# A minibinder for an Actinomycetota GAF domain-containing protein

The target is a GAF domain-containing protein from Actinomycetota, or possibly one domain of it.

Target sequence: MMHPALVEAAEAVRRDLSAATYDQVVDAAVQQRSWWLREWEAGAPYVLGLLAQDVQEAVHVDDPTWPLCIETSCPAVLSHALVVEPDLGADPFWTCHRTGLPVAAVGSLSG

The binder is a helical miniprotein of 68 residues.

Starting sequence: SEDEAVRLFRELEELFLYYSEDEILEYIEREYGGDEESYELLQPIFRIISRFSDQFKARVRRRLARRQ

Modelled complex:
Amino acid sequence: MMHPALVEAAEAVRRDLSAATYDQVVDAAVQQRSWWLREWEAGAPYVLGLLAQDVQEAVHVDDPTWPLCIETSCPAVLSHALVVEPDLGADPFWTCHRTGLPVAAVGSLSG
Amino acid sequence: SEDEAVRLFRELEELFLYYSEDEILEYIEREYGGDEESYELLQPIFRIISRFSDQFKARVRRRLARRQ
Repeated sequence: MMHPALVEAAEAVRRDLSAATYDQVVDAAVQQRSWWLREWEAGAPYVLGLLAQDVQEAVHVDDPTWPLCIETSCPAVLSHALVVEPDLGADPFWTCHRTGLPVAAVGSLSG
Repeated sequence: SEDEAVRLFRELEELFLYYSEDEILEYIEREYGGDEESYELLQPIFRIISRFSDQFKARVRRRLARRQ
């Protein structure tokens, strides 16, 4: 039985991807984080941010700008990806690294 | 506390970039051997980080570069 926090994290990341073409990427990352939670149950609050980063790194092989920064105050000239902040913490956000401003909670990128 | 667990996790992550597992175990014993609460937190954290791949080490290095 998969840990409830990991189920919720996987659902959140799939929502942000919006594409079935990356389901196998999510599944692979879930397997890795299942191992993480077996080693450290108390780490469950951090798995959402870690899973999002695992998936982002795999997506970046094909599309290095995902998820695209739509922060209106961003001064960047070239398209760039948002980053997960905090990278180890309970309430991760997709954040523009140029402005430091959060764009959306992980799992809420499409609204 | 969760803040303390995160702090200890990040400390070990940094050590694993520069030192061998044996050196880190000696460090943990020297610095935390008399602090049972911290030592108990460090055991699972050590096991997790010791399984790091090069890919995860690169993530840690990028994080540290951003915090400068």

The target's site combines an aromatic and aliphatic patch (W35, W36, W40, Y46, L88) with acidic residues (E39, D54, E57, D87) and the polar or basic Q32, Q53 and R33. The binder meets it with helices 1, 3 and 4. All structures and binding outcomes here are computed predictions rather than measurements. Each mutant is made from and compared with the current lead, initially the starting design.

## E2Q and I48L

E to Q at position 2 with I to L at position 48 is predicted to disfavor binding. In the lead, binder E2 makes a backbone hydrogen bond with target Y46, and binder I48 rests on target W36, E39 and W40. The mutant cannot be placed reliably, so contacts do not explain the loss.

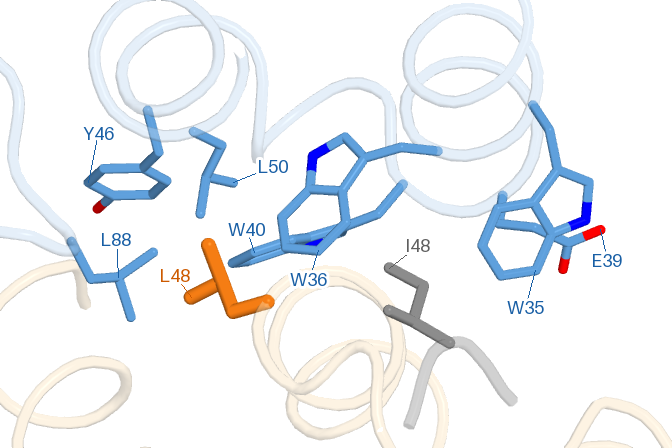
I to L at position 48, overlaid on the earlier pose, with the old side chain gray, the new one orange and target residues including W36, E39 and W40 blue. Throughout, dashed lines are the polar contacts of just the one model drawn; a bond that most other predictions lack is treated as absent in the text.

## R51V and R66K

Under R to V at position 51 and R to K at position 66, predicted binding is worse. Binder R51 lies against target W35, while binder R66 has no steady partner. No dependable complex emerges; valine may be too short to cover the indole ring.

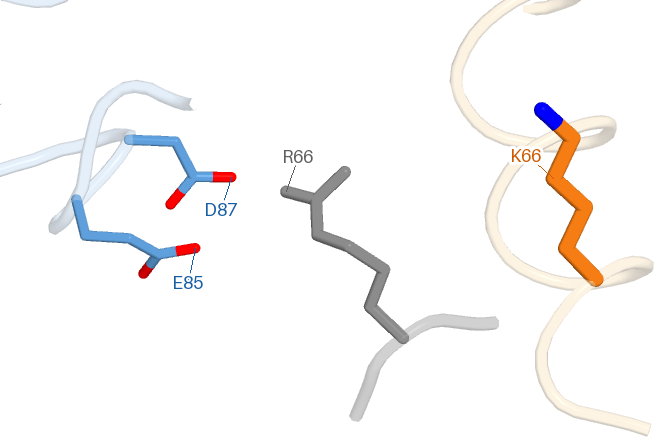
R to K at position 66, overlaid on the earlier pose, near target E85 and D87.

## R10D and F56I

The expectation is that R to D at position 10 with F to I at position 56 weakens binding. Binder R10 pairs with target D87, and binder F56 contacts target Q32, R33 and D54. The mutant's placement is uncertain, but aspartate could repel D87.

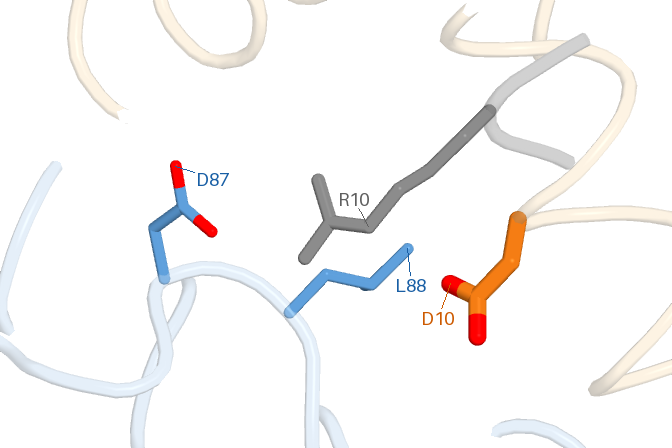
R to D at position 10, with target D87 and L88.

## I48L and R51Q

Grafting I to L at position 48 and R to Q at position 51 onto the current lead loosens its modelled grip. Both helix 3 positions face the target's tryptophans. Without a trustworthy new arrangement, neither mutation can be singled out.

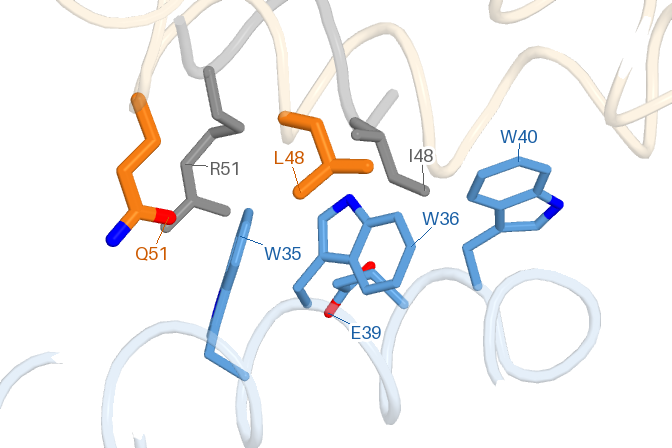
I to L at position 48 and R to Q at position 51, with target W35, W36, E39 and W40.

## I45E and R59H

With I to E at position 45 and R to H at position 59, predicted binding weakens. Binder I45 makes no steady contact, but binder R59 forms salt bridges with target D54 and E57. The mutant docks unconvincingly, perhaps because short, mostly neutral histidine cannot serve both acids.

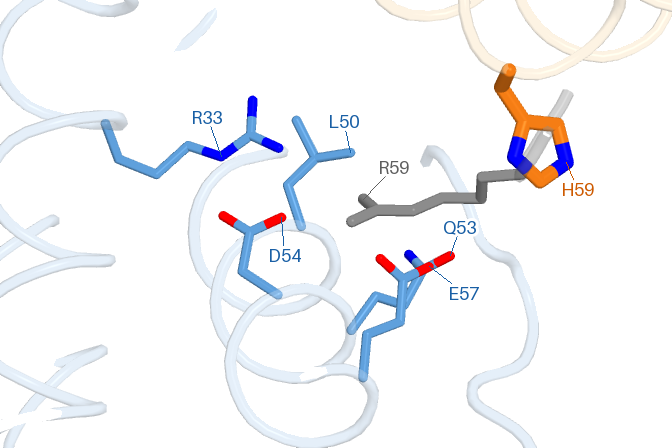
R to H at position 59, overlaid on the earlier pose, near target R33, Q53, D54 and E57.

## I45F and F56Y

I to F at position 45 with F to Y at position 56 is predicted to favor binding strongly, and this mutant becomes the current lead. Binder F45 reaches target W40, displacing or replacing contacts from binder F9, P44 and I48. Binder Y56 exchanges phenylalanine's packing for a hydrogen bond to target R33, and binder F52 settles against target Q32 and W35. The new ring, the new hydroxyl or both may supply the gain.

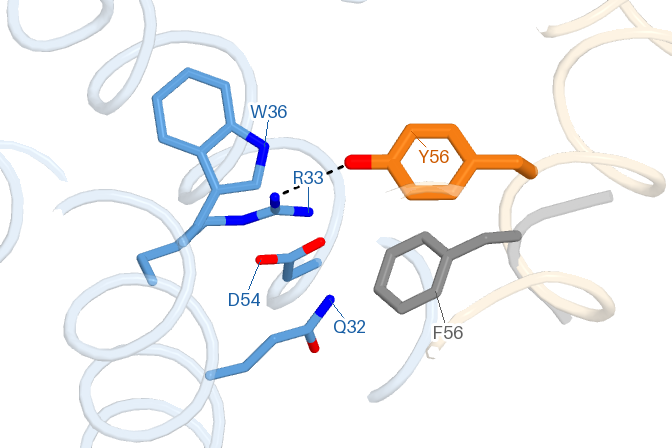
F to Y at position 56, with target Q32, R33, W36 and D54.

## I48L and R51H

Under I to L at position 48 and R to H at position 51, computed binding is far worse. Both original side chains touch target W35. Disturbing that shared packing may be costly, although the mutant's geometry is too uncertain to tell.

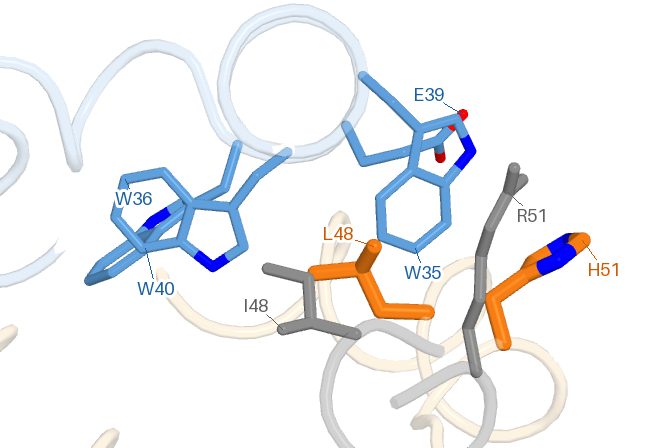
I to L at position 48 and R to H at position 51, with target W35, W36, E39 and W40.

## R51P and S53G

R to P at position 51 with S to G at position 53 is expected to weaken binding greatly. Binder R51 covers target W35, whereas binder S53 has no lasting contact. No reliable complex results; proline and glycine may destabilize helices 3 and 4 near their connecting loop.

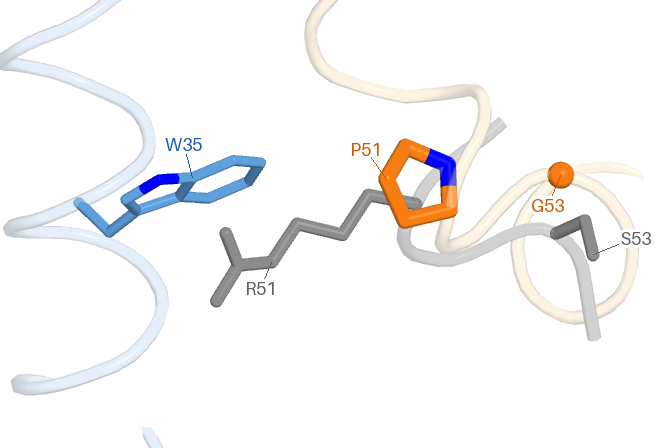
R to P at position 51 and S to G at position 53, with target W35.

## P44I and F52N

Introducing P to I at position 44 and F to N at position 52 improves the predicted grip, and both mutations are carried forward. Binder P44 only grazes target E39, whereas I44 packs against target E39 and W40. In the binder's loop, N52 gives up most of the contact with target Q32 and W35. Better packing or a more regular helix 3 may outweigh that loss.

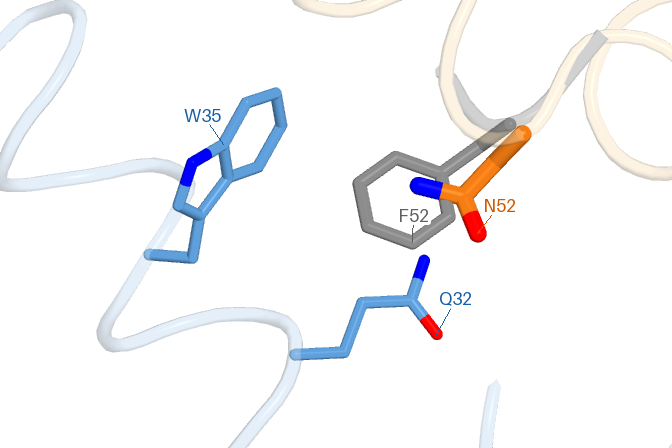
F to N at position 52, with target Q32 and W35.

## I48V and R59H

With I to V at position 48 and R to H at position 59, modelled binding weakens sharply. The mutant has no well-defined placement. Valine offers less surface to target W35 and W36, and histidine again puts the salt bridges to target D54 and E57 at risk.

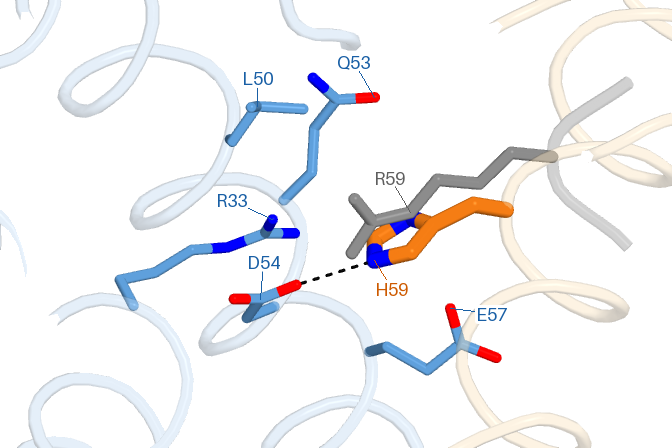
R to H at position 59, with target R33, Q53, D54 and E57.

## F9I and R47K

Within the binding region, F to I at position 9 and R to K at position 47 are predicted to disfavor binding. Binder I9 keeps target L88 and adds W40, and binder K47 keeps the salt bridge to target E39. The cost may lie elsewhere, as binder L41 leaves target W40 and binder I44 leaves target E39, but the contacts give no clear explanation.

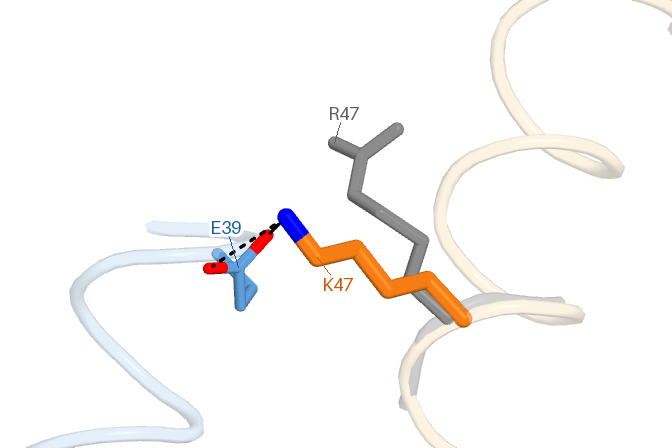
R to K at position 47, with target E39.

## R47N and R63S

Under R to N at position 47 and R to S at position 63, predicted binding is much worse. The short, neutral replacements lose the salt bridges to target E39 and D87 respectively. A new bridge from binder R66 to target E85 apparently cannot compensate.

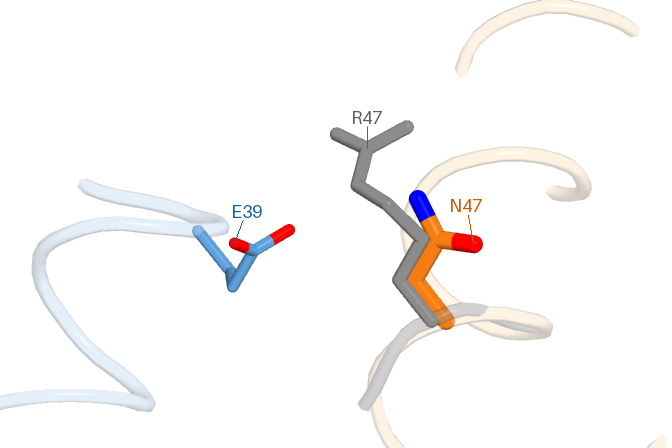
R to N at position 47, with target E39.

## L41V and R59T

The expectation is that L to V at position 41 with R to T at position 59 weakens binding severely. In the lead, binder L41 contacts target W40, and binder R59 engages target D54 and E57. As with histidine, a mutant carrying threonine at 59 cannot be positioned with confidence, suggesting a need for arginine's reach and charge.

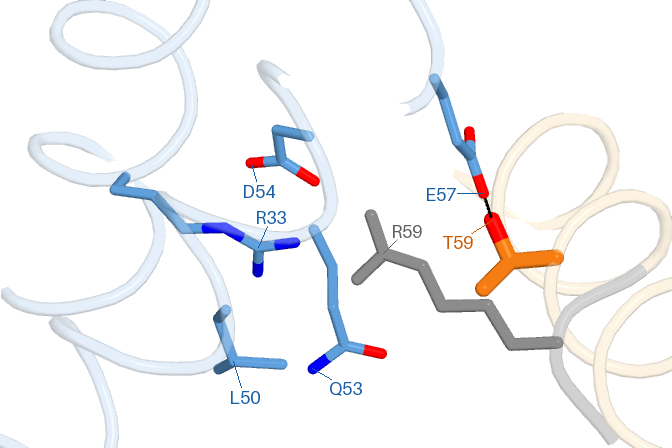
R to T at position 59, with target R33, Q53, D54 and E57.

## F45I and N52F

Grafting F to I at position 45 and N to F at position 52 onto the current lead greatly loosens its computed grip. Binder F52 regains target Q32 and W35, but binder I45 loses target W40. Since an earlier lead accommodates F52, the missing ring at 45 seems the likelier cause.

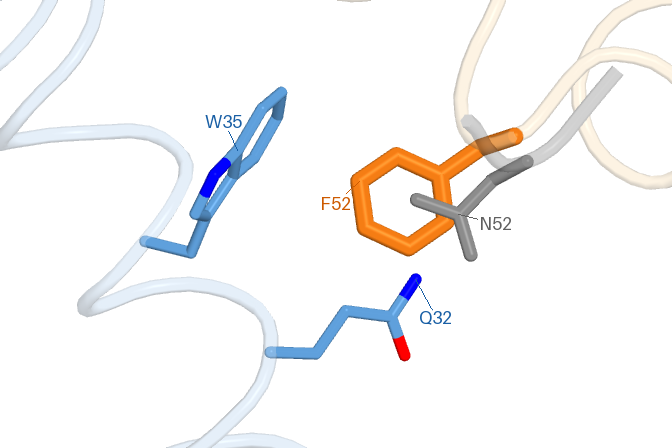
N to F at position 52, with target Q32 and W35.

## A5G and L41K

With A to G at position 5 and L to K at position 41, predicted binding weakens. Both original residues lie against target W40; G5 only skims it, and K41 has no steady contact. Glycine's flexibility in helix 1, or a charge beside the aromatic patch, may matter more than the lost packing.

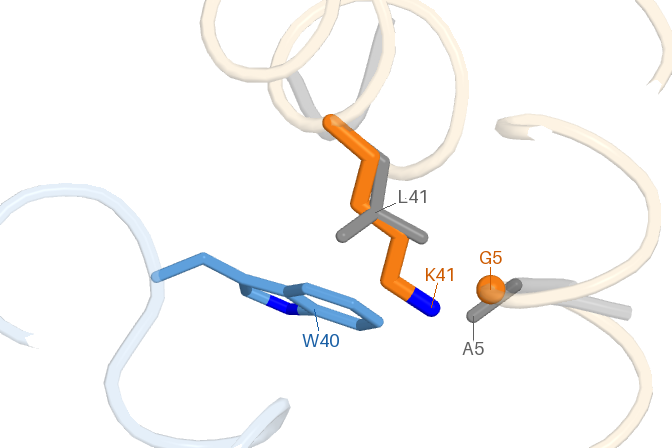
A to G at position 5 and L to K at position 41, with target W40.

## E2I and R63H

E to I at position 2 with R to H at position 63 is predicted to disfavor binding strongly. Binder I2 turns a glancing contact with target Y46 into packing and a backbone hydrogen bond, but binder H63 loses the bridge to target D87. Serine loses it too, which suggests that this charge pair matters.

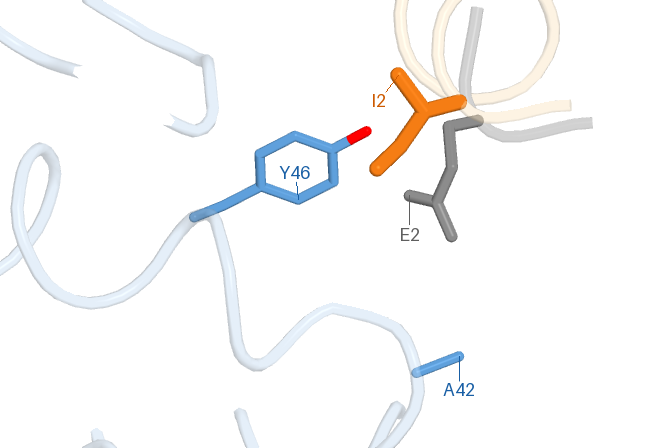
E to I at position 2, with target A42 and Y46.

## E40R and Q43L

Under E to R at position 40 and Q to L at position 43, modelled binding is essentially unaffected, and the lead stays. Neither helix 3 position steadily touches the target before or after mutation.

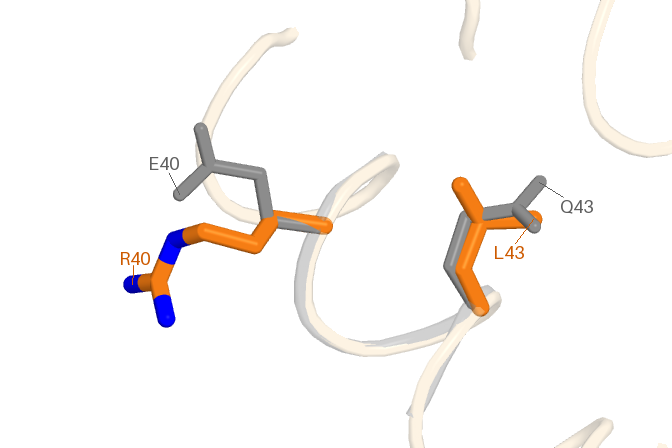
E to R at position 40 and Q to L at position 43, with no target residue near enough to draw.

## R10H and I48L

R to H at position 10 with I to L at position 48 is expected to strengthen binding, and this mutant becomes the current lead. Binder H10 gives up the salt bridge to target D87. Binder L48 keeps target W35, W36 and E39 and adds W40, while binder Y56 gains a hydrogen bond to target W36. Leucine may fit the tryptophans better here. Its earlier appearances in weaker mutants involve different partner mutations and backgrounds, so it cannot take sole credit.

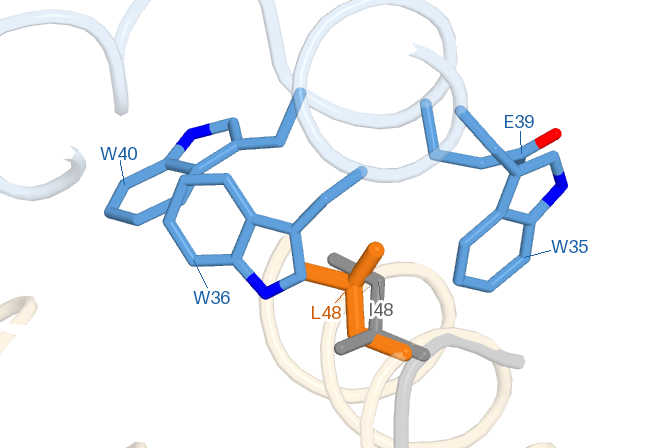
I to L at position 48, with target W35, W36, E39 and W40.

## A5L and L41V

Adding A to L at position 5 and L to V at position 41 leaves the predicted grip about unchanged, and neither is kept. Binder L5 only brushes target W40 and Y46, and binder V41 loses W40, while binder H10 gains a hydrogen bond to target D87. Packing from positions 5 and 41 thus seems dispensable in this background.

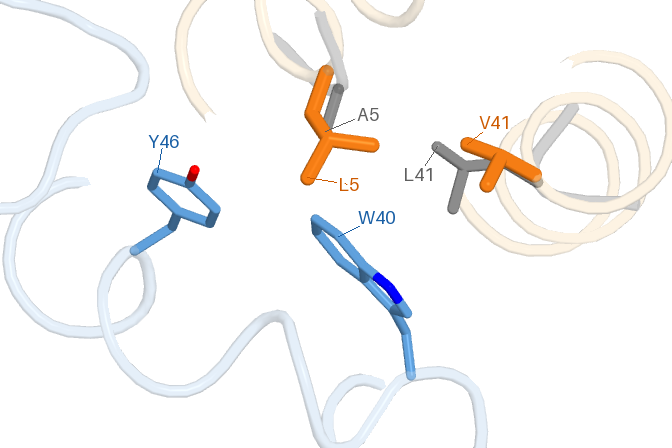
A to L at position 5 and L to V at position 41, with target W40 and Y46.

## The final design

The best design, predicted to bind far better than the start, carries R to H at position 10, P to I at 44, I to F at 45, I to L at 48, F to N at 52 and F to Y at 56.

Final sequence: SEDEAVRLFHELEELFLYYSEDEILEYIEREYGGDEESYELLQIFFRLISRNSDQYKARVRRRLARRQ

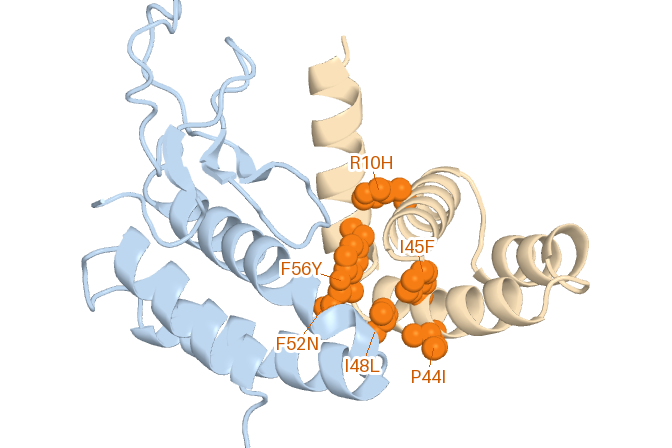
The final complex, with the target pale blue, the binder pale orange and side chains that differ from the start as orange spheres.

## What the target wants

Because the mutations come in pairs, single-position preferences are inferences. The predictions favor hydrophobic side chains on binder helix 3 against the target's tryptophans: isoleucine at 44, an aromatic ring at 45 and, in the final context, leucine at 48. Binder V6 and F9 cover target L88. Polar groups suit the neighboring surface, where binder N52 hydrogen-bonds to target Q32, and binder Y56 to target R33 and W36.

The predictions also favor long, positive side chains facing the target's acids: binder R47 for E39, R59 for D54 and E57, and R63 for D87, supported by binder R62 and R66. Binder R51 is best left against target W35. They disfavor replacing the arginines at 47, 51, 59 or 63, shrinking the side chains at 45 or 48, placing an acid at 10, and introducing glycine or proline into the contacting helices.